# Side-chain replacements in a minibinder for pyridoxamine 5'-phosphate oxidase

The target was a bacterial pyridoxamine 5'-phosphate oxidase.

Target sequence: MTVEQNVHLEDIMPALQGVIPTIVATASLDHTPNVTYISQVYFVDEHHVALSYQFFNKTIRNVRENPVLTAIITCPVHYDLYKLLLRYEESQTEGEIFDAMEIQLEALASAQKKEGIFKLKAADIYRVISIEKM

Starting binder sequence: DDDDDDDDDEIREKIKKVARKLARALVDIFKSLGPPNVDKDEIEDIVVMHLYRLFRRKAPSLTIEDVDDIVFYELGFDDLFDEDQ

Predicted structure:
């Protein structure tokens, strides 16, 4: 009986640089799914990522009642897909993680020549439950 | 910058490869989140938009309609869902 080895968050760091939008999926408690895009999945530590909170009102409502979020992240080098199962923990509107995410978000906007368009409202901290290479 | 680009055939094959994996992942996600209906058109729209965004830098002349044609006609997107039945 062979269980596939867990992918560690550190192993997929190139996919966490925000170059390719991440697909996120959540559901309300009545199993109504919502799928949308985010531009930032920020590495916090080996067990946590932070997601930006700007445009995803249904996602935020779903996570408040059902704190599980599935993310599909595409690695820009070989186009490998990774499915992350995440559990919402808290939102931060200040502090080191928030500040770092603002800097990264500004760099991403500058690379796309969209300076000043993206404003970080919150850093939503998620625990990484699992990572699967698809 | 002509030498930096993959040729059209390579880009098309990469689009099809990612589209297949992404479609399967989305089907699995929708089935796990909400029971009964996987909307093929919604999944196609998500796949097409994601691939368009993914490949814009390598193929800047590629339109979203070009990507849709590759996904729908060249890959045979509807056939992916018949095999999942």
């Amino acid at each position: 009986m062979t269980v596939e080895q867990n992918v560690h968050l550190e192993d997929i760091m190139p996919a966490l640089q925000g170059v390719i939008p991440t697909i996120v999926a959540t559901a309300s408690l009545d199993h109504t799914p919502n799928v949308t895009y985010i531009s930032q999945v920020y590495f916090v530590d080996e067990h946590h990522v932070a997601l930006s909170y700007q445009f995803f009102n249904k996602t935020i409502r779903n996570v408040r009642e059902n704190p599980v979020l599935t993310a599909i992240i595409t690695c820009p080098v070989h186009y490998d897909l990774y499915k992350l199962l995440l559990r919402y923990e808290e939102s931060q509107t200040e502090g080191e993680i928030f500040d770092a995410m603002e800097i990264q978000l500004e760099a991403l906007a500058s690379a796309q020549k969209k300076e000043g368009i993206f404003k970080l409202k919150a850093a939503d901290i998620y625990r990484v439950i699992s990572i699967e290479k698809m | 910058d002509d030498d930096d680009d993959d040729d059209d055939d390579e880009i098309r094959e990469k689009i099809k490869k990612v589209a297949r994996k992404l479609a399967r992942a989305l089907v699995d996600i929708f089935k796990s989140l909400g029971p009964p209906n996987v909307d093929k058109d919604e999944i196609e729209d998500i796949v097409v938009m994601h691939l368009y965004r993914l490949f814009r830098r390598k193929a800047p002349s590629l339109t979203i309609e070009d990507v849709d044609d590759i996904v729908f006609y060249e890959l045979g997107f509807d056939d992916l869902f018949d095999e999942d039945q």

All structures and binding outcomes described here were computed by a predictive model, and none was measured.

## The faces of the two helices

The first step combined I46→V and L54→Q in the binder's second helix. I46 had rested on target V35, with a backbone hydrogen bond to target Y37, and L54 had lain against target I20, T74 and Y79. The predicted result was a setback. No reliable pose emerged, perhaps because a shorter side chain and a polar amide covered these largely nonpolar patches poorly.

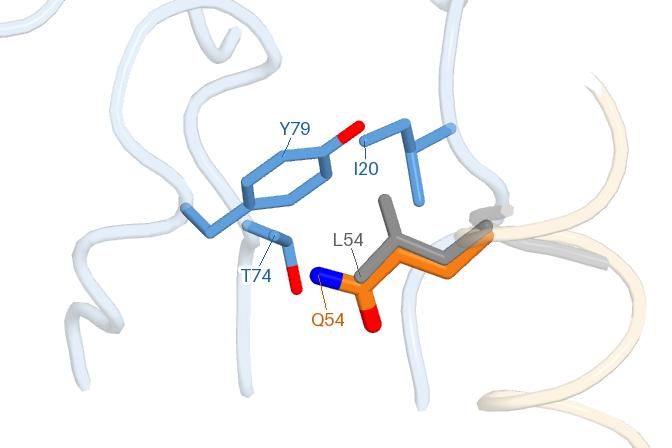
L54→Q near target I20, T74 and Y79, with the old side chain gray, the new one orange and target residues blue. Each close-up shows one of several predicted models, with close polar atoms joined by dashes; a bond that most other predictions lack is treated as absent in the text.

Step 2 introduced K14→F, A25→V and L26→K in the first helix, where the original residues had met target Y79, M134 and I72, respectively. Predicted affinity fell below that of the starting design. The binder could not be placed confidently; a charge against target I72 was one plausible cause.

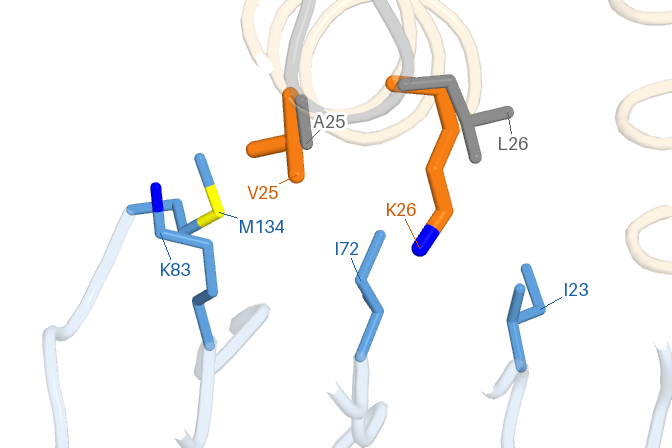
L26→K and A25→V, laid onto the earlier pose, near target I23, I72, K83 and M134.

Step 3 paired L22→K with R53→S. L22 had nestled against target I23 and I72, while R53 had only grazed target P21 and Y37. The modelled interface was likely worse than the starting one. Its geometry was uncertain, and the cost of burying lysine between isoleucines may have contributed.

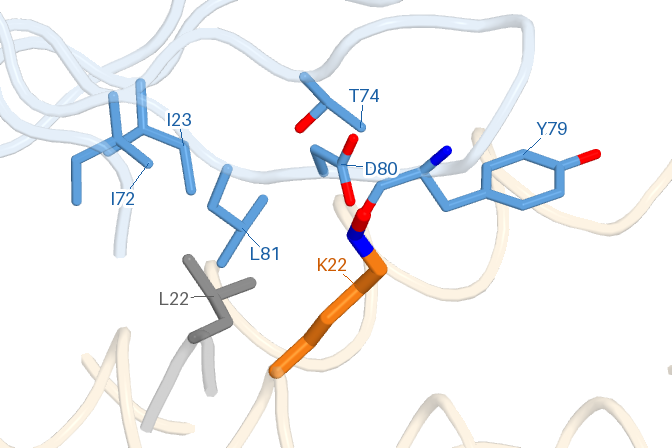
L22→K near target I23, I72, T74 and L81.

Step 4 made G34→S in the connecting loop, which had brushed target H31, and H50→K, where histidine had leaned on target I23 and hydrogen-bonded to target T74. The predicted consequence was impaired binding. No dependable pose remained, possibly because flexible lysine could not reproduce the ring's combination of packing and hydrogen bonding.

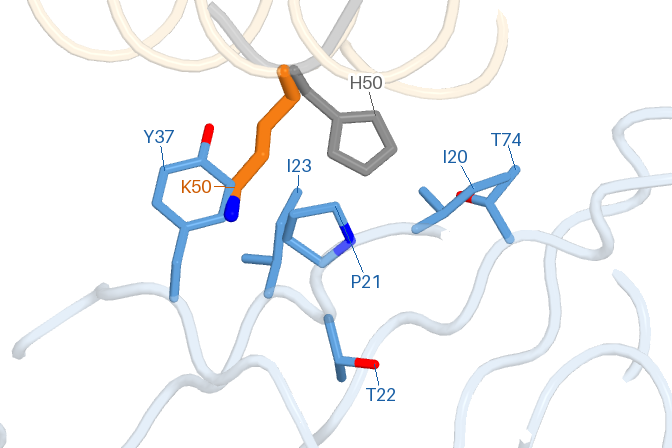
H50→K, laid onto the earlier pose, near target I23, Y37 and T74.

Step 5 tried L26→F and F30→I, at positions facing target I72 and target P33 and V35, respectively. Predicted affinity seemed about the same, and the starting design was retained. The pose shifted: F26 reached target I23 and V35, I30 had no stable partner, and binder K21 formed a salt bridge with target D80. Binder L22 traded target I72 for L81, and binder L33 lost target A25 and T26. Gains and losses apparently cancelled.

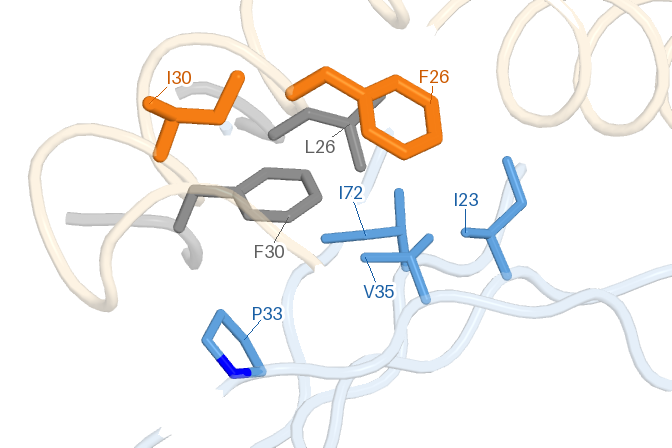
L26→F and F30→I near target I23, P33, V35 and I72.

## The connecting loop and the helices beside it

Step 6 brought L33→F, P35→A and E42→W. L33, ending the first helix, had covered target A25, T26 and A27, with a backbone hydrogen bond to target H31. Binder P35 had skimmed that histidine, and E42 had lacked a steady partner. The predicted result was a large improvement, and this became the best design so far.

F33 kept the leucine's contacts and added target P33, W42 spread across target P33, N34 and V35, and A35 still made little contact. Binder V18 also met target L81. The aromatic rings plausibly buried more of the target's strand surface, although no replacement was tested alone.

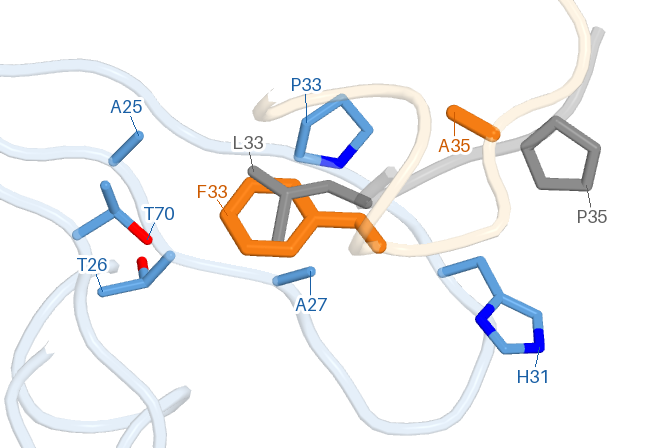
L33→F and P35→A near target A25, T26, A27, H31 and P33.

Step 7 combined L26→Y, facing target I72, with K58→A, whose lysine had packed against and hydrogen-bonded to target Y79. The binder showed a predicted loss in affinity relative to the best design so far. Y26 added target I23 and V35, but A58 scarcely reached target Y79. Although binder R57 gained target V19, binder L22 lost target I23, and W42 lost target N34 and V35. The larger ring may have displaced its neighbours.

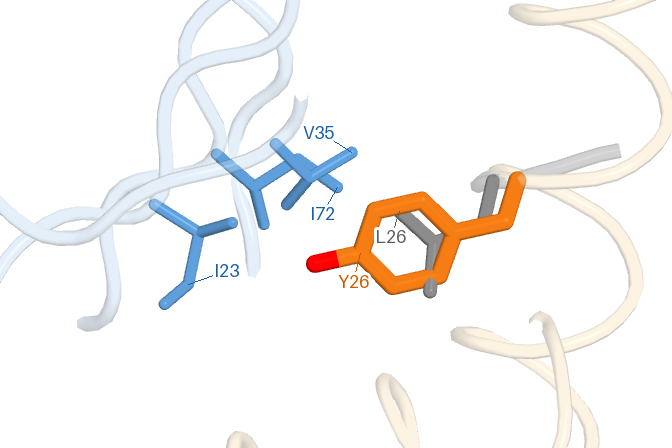
L26→Y near target I23, V35 and I72.

Step 8 joined F33→W, on the patch spanning target A25 to A27 and P33, with I46→V over target V35. The modelled interface was likely far worse than that of the best design so far. No credible pose was found; tryptophan may have been too bulky, or valine too short.

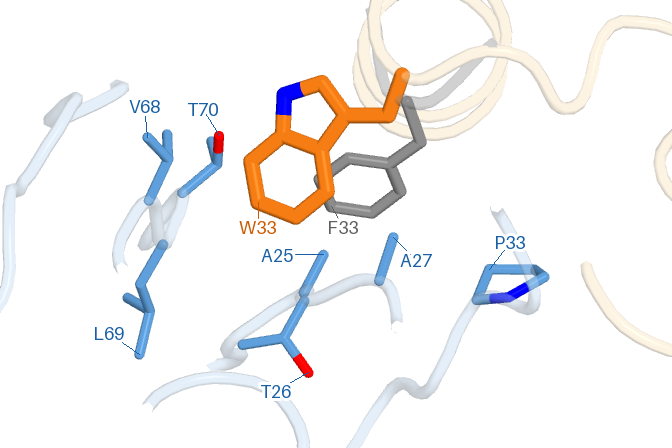
F33→W near target A25, T26, A27 and P33.

Step 9 made F30→M and G34→T. F30 had bridged target P33 and V35, and G34 had lightly touched target H31. What followed was a predicted impairment. M30 held only target P33, T34 had no consistent contact, and binder W42 lost target N34. Methionine probably filled the space less well than the ring, and threonine may have constrained the loop.

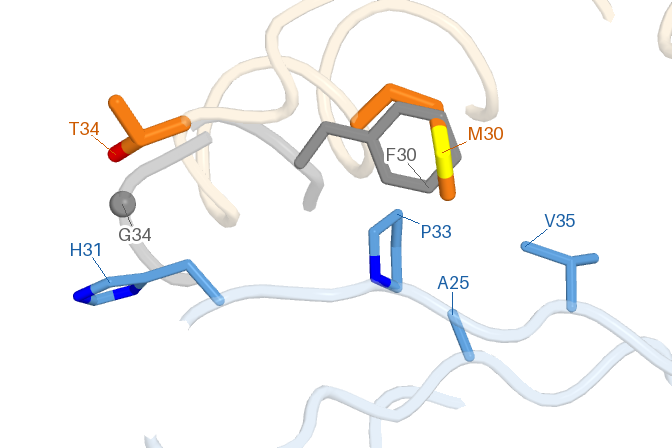
F30→M and G34→T near target H31, P33 and V35.

Step 10 paired G34→L, at the edge of target H31, with L54→Y, over target I20, T74 and Y79. Predicted affinity appeared far lower than that of the best design so far. The pose was unresolved, perhaps because the loop needed glycine's flexibility or position 54 lacked room for a ring.

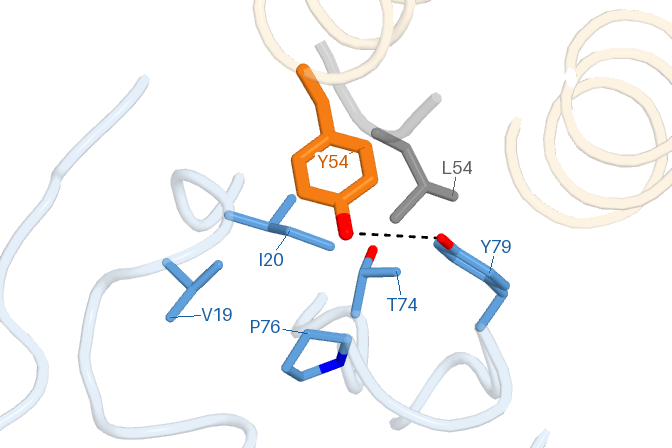
L54→Y near target I20, T74 and Y79.

Step 11 introduced F33→Y, on the patch around target A25 and P33, and K58→P, beside target Y79. The prediction was a severe setback. The binder had no convincing placement. Tyrosine may have buried an unpaired hydroxyl, while proline could have distorted the second helix.

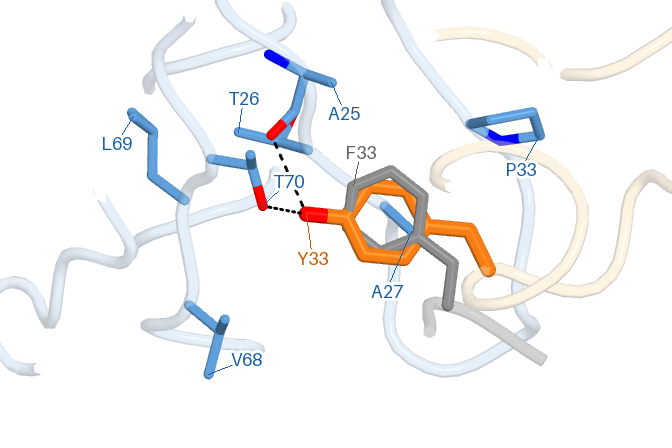
F33→Y near target A25, T26, A27 and P33.

## The second helix

Step 12 combined W42→V, on target P33, N34 and V35, with L54→Q, on target I20, T74 and Y79. The binder showed a large predicted loss in affinity against the best design so far. No trustworthy pose was obtained, plausibly because nonpolar coverage shrank at both ends of the helix.

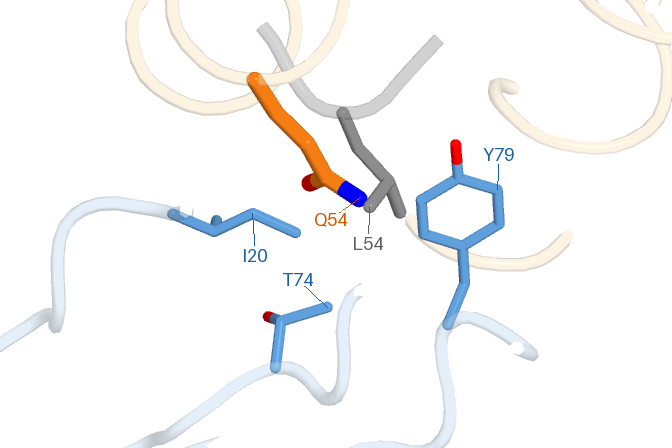
L54→Q near target I20, T74 and Y79.

Step 13 tried L54→V and K58→L. Both original residues had contacted target Y79, the lysine through a hydrogen bond as well, and L54 had also met target I20 and T74. The modelled interface was likely better, and the variant became the best design so far. V54 kept target I20 and Y79 but released T74, while L58 lay against target Y79 without the hydrogen bond. Compact nonpolar side chains apparently suited this ring.

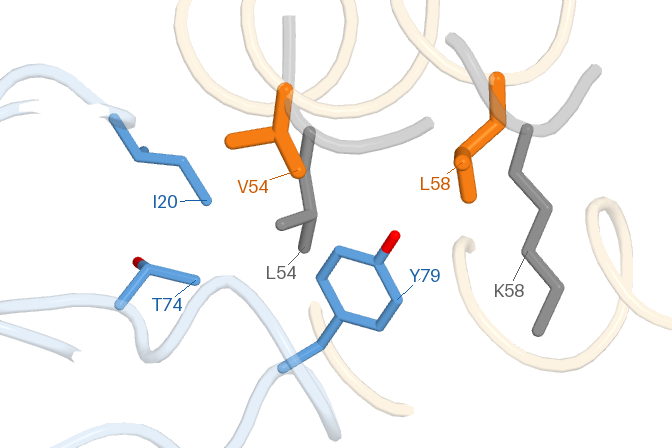
L54→V and K58→L near target I20, T74 and Y79.

Step 14 made V54→Y, facing target I20 and Y79, and R57→K, where arginine had just reached target V19. The predicted consequence was a marked impairment. Y54 kept the same partners, and K57 had none that persisted. These contacts did not explain so large a decline, although crowding by tyrosine would also fit step 10.

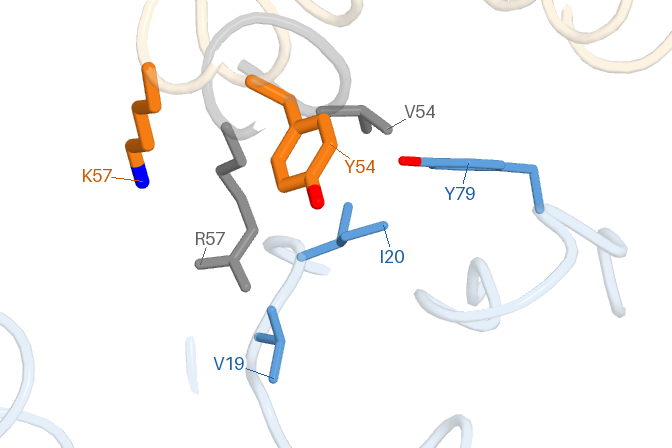
V54→Y and R57→K near target V19, I20 and Y79.

## The first helix and its neighbours

Step 15 introduced D8→V and R24→K at first-helix positions without steady target contacts. Predicted affinity seemed to match that of the best design so far, and neither replacement was kept. The new side chains also stayed clear of the target, which probably accounted for the parity.

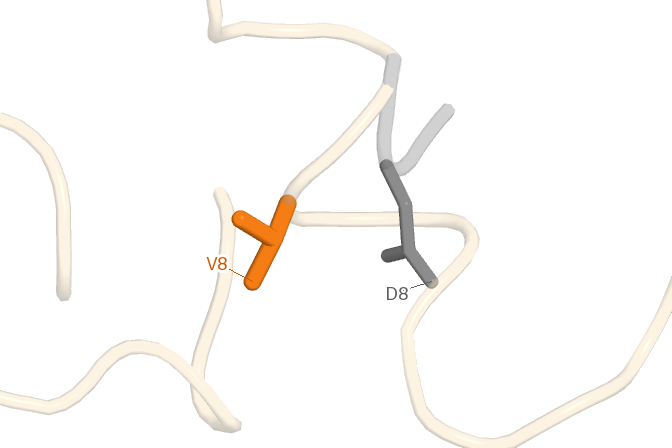
D8→V, with the old binder laid onto the new pose and no target residue near enough to draw.

Step 16 paired I29→T with R56→K. I29 had touched target T70, I72 and K83, whereas R56, in the second helix, had no regular partner. The predicted result was an improvement, giving a new best design so far. T29 retained only target T70, and K56 remained unengaged. The contacts offered no clear explanation for the gain.

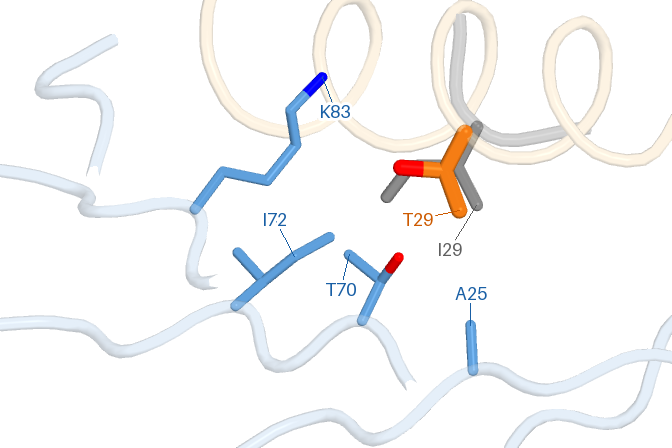
I29→T near target T70, I72 and K83.

Step 17 combined F30→R and I46→T. Both old residues had packed against target V35, and F30 against target P33 too. The binder showed a steep predicted loss in affinity relative to the best design so far. Its pose could not be established, probably because charged and polar groups now faced a hydrophobic patch.

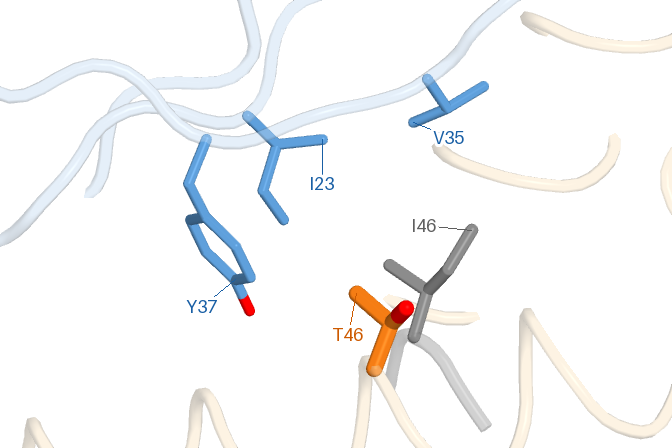
I46→T near target I23, V35 and Y37.

## What the target asked of a binder

The best design overall came from step 16 and carried I29→T, L33→F, P35→A, E42→W, L54→V, R56→K and K58→L. Its interface was confidently modelled, and its predicted binding was far better than that of the starting design.

Final binder sequence: DDDDDDDDDEIREKIKKVARKLARALVDTFKSFGAPNVDKDWIEDIVVMHLYRVFKRLAPSLTIEDVDDIVFYELGFDDLFDEDQ

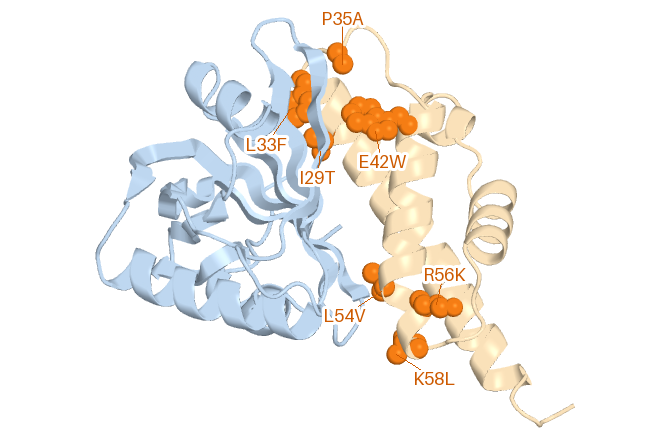
The final complex, with the target pale blue, the binder pale orange and side chains differing from the start as orange spheres.

Because replacements always came in groups, preferences at single positions remained inferences. The predictions favored aromatic coverage of the target strands around A25, P33 and V35, supplied by binder F30, F33 and W42, with binder I46 alongside. They favored binder leucines 22 and 26 against target I72, and binder H50 on target I23 and T74. Around target Y79, they favored compact aliphatic residues at binder positions 54 and 58 beside the unchanged F55, while a small polar residue sufficed at binder position 29.

The predictions disfavored variants with charged residues at binder positions 22, 26 or 30, lysine at 50, a shorter side chain at 42 or 46, or proline at 58. They also disfavored those that gave up binder G34, enlarged binder F33, or placed glutamine or tyrosine at 54. Overall, they favored closely fitting nonpolar side chains over added bulk or additional contacts alone.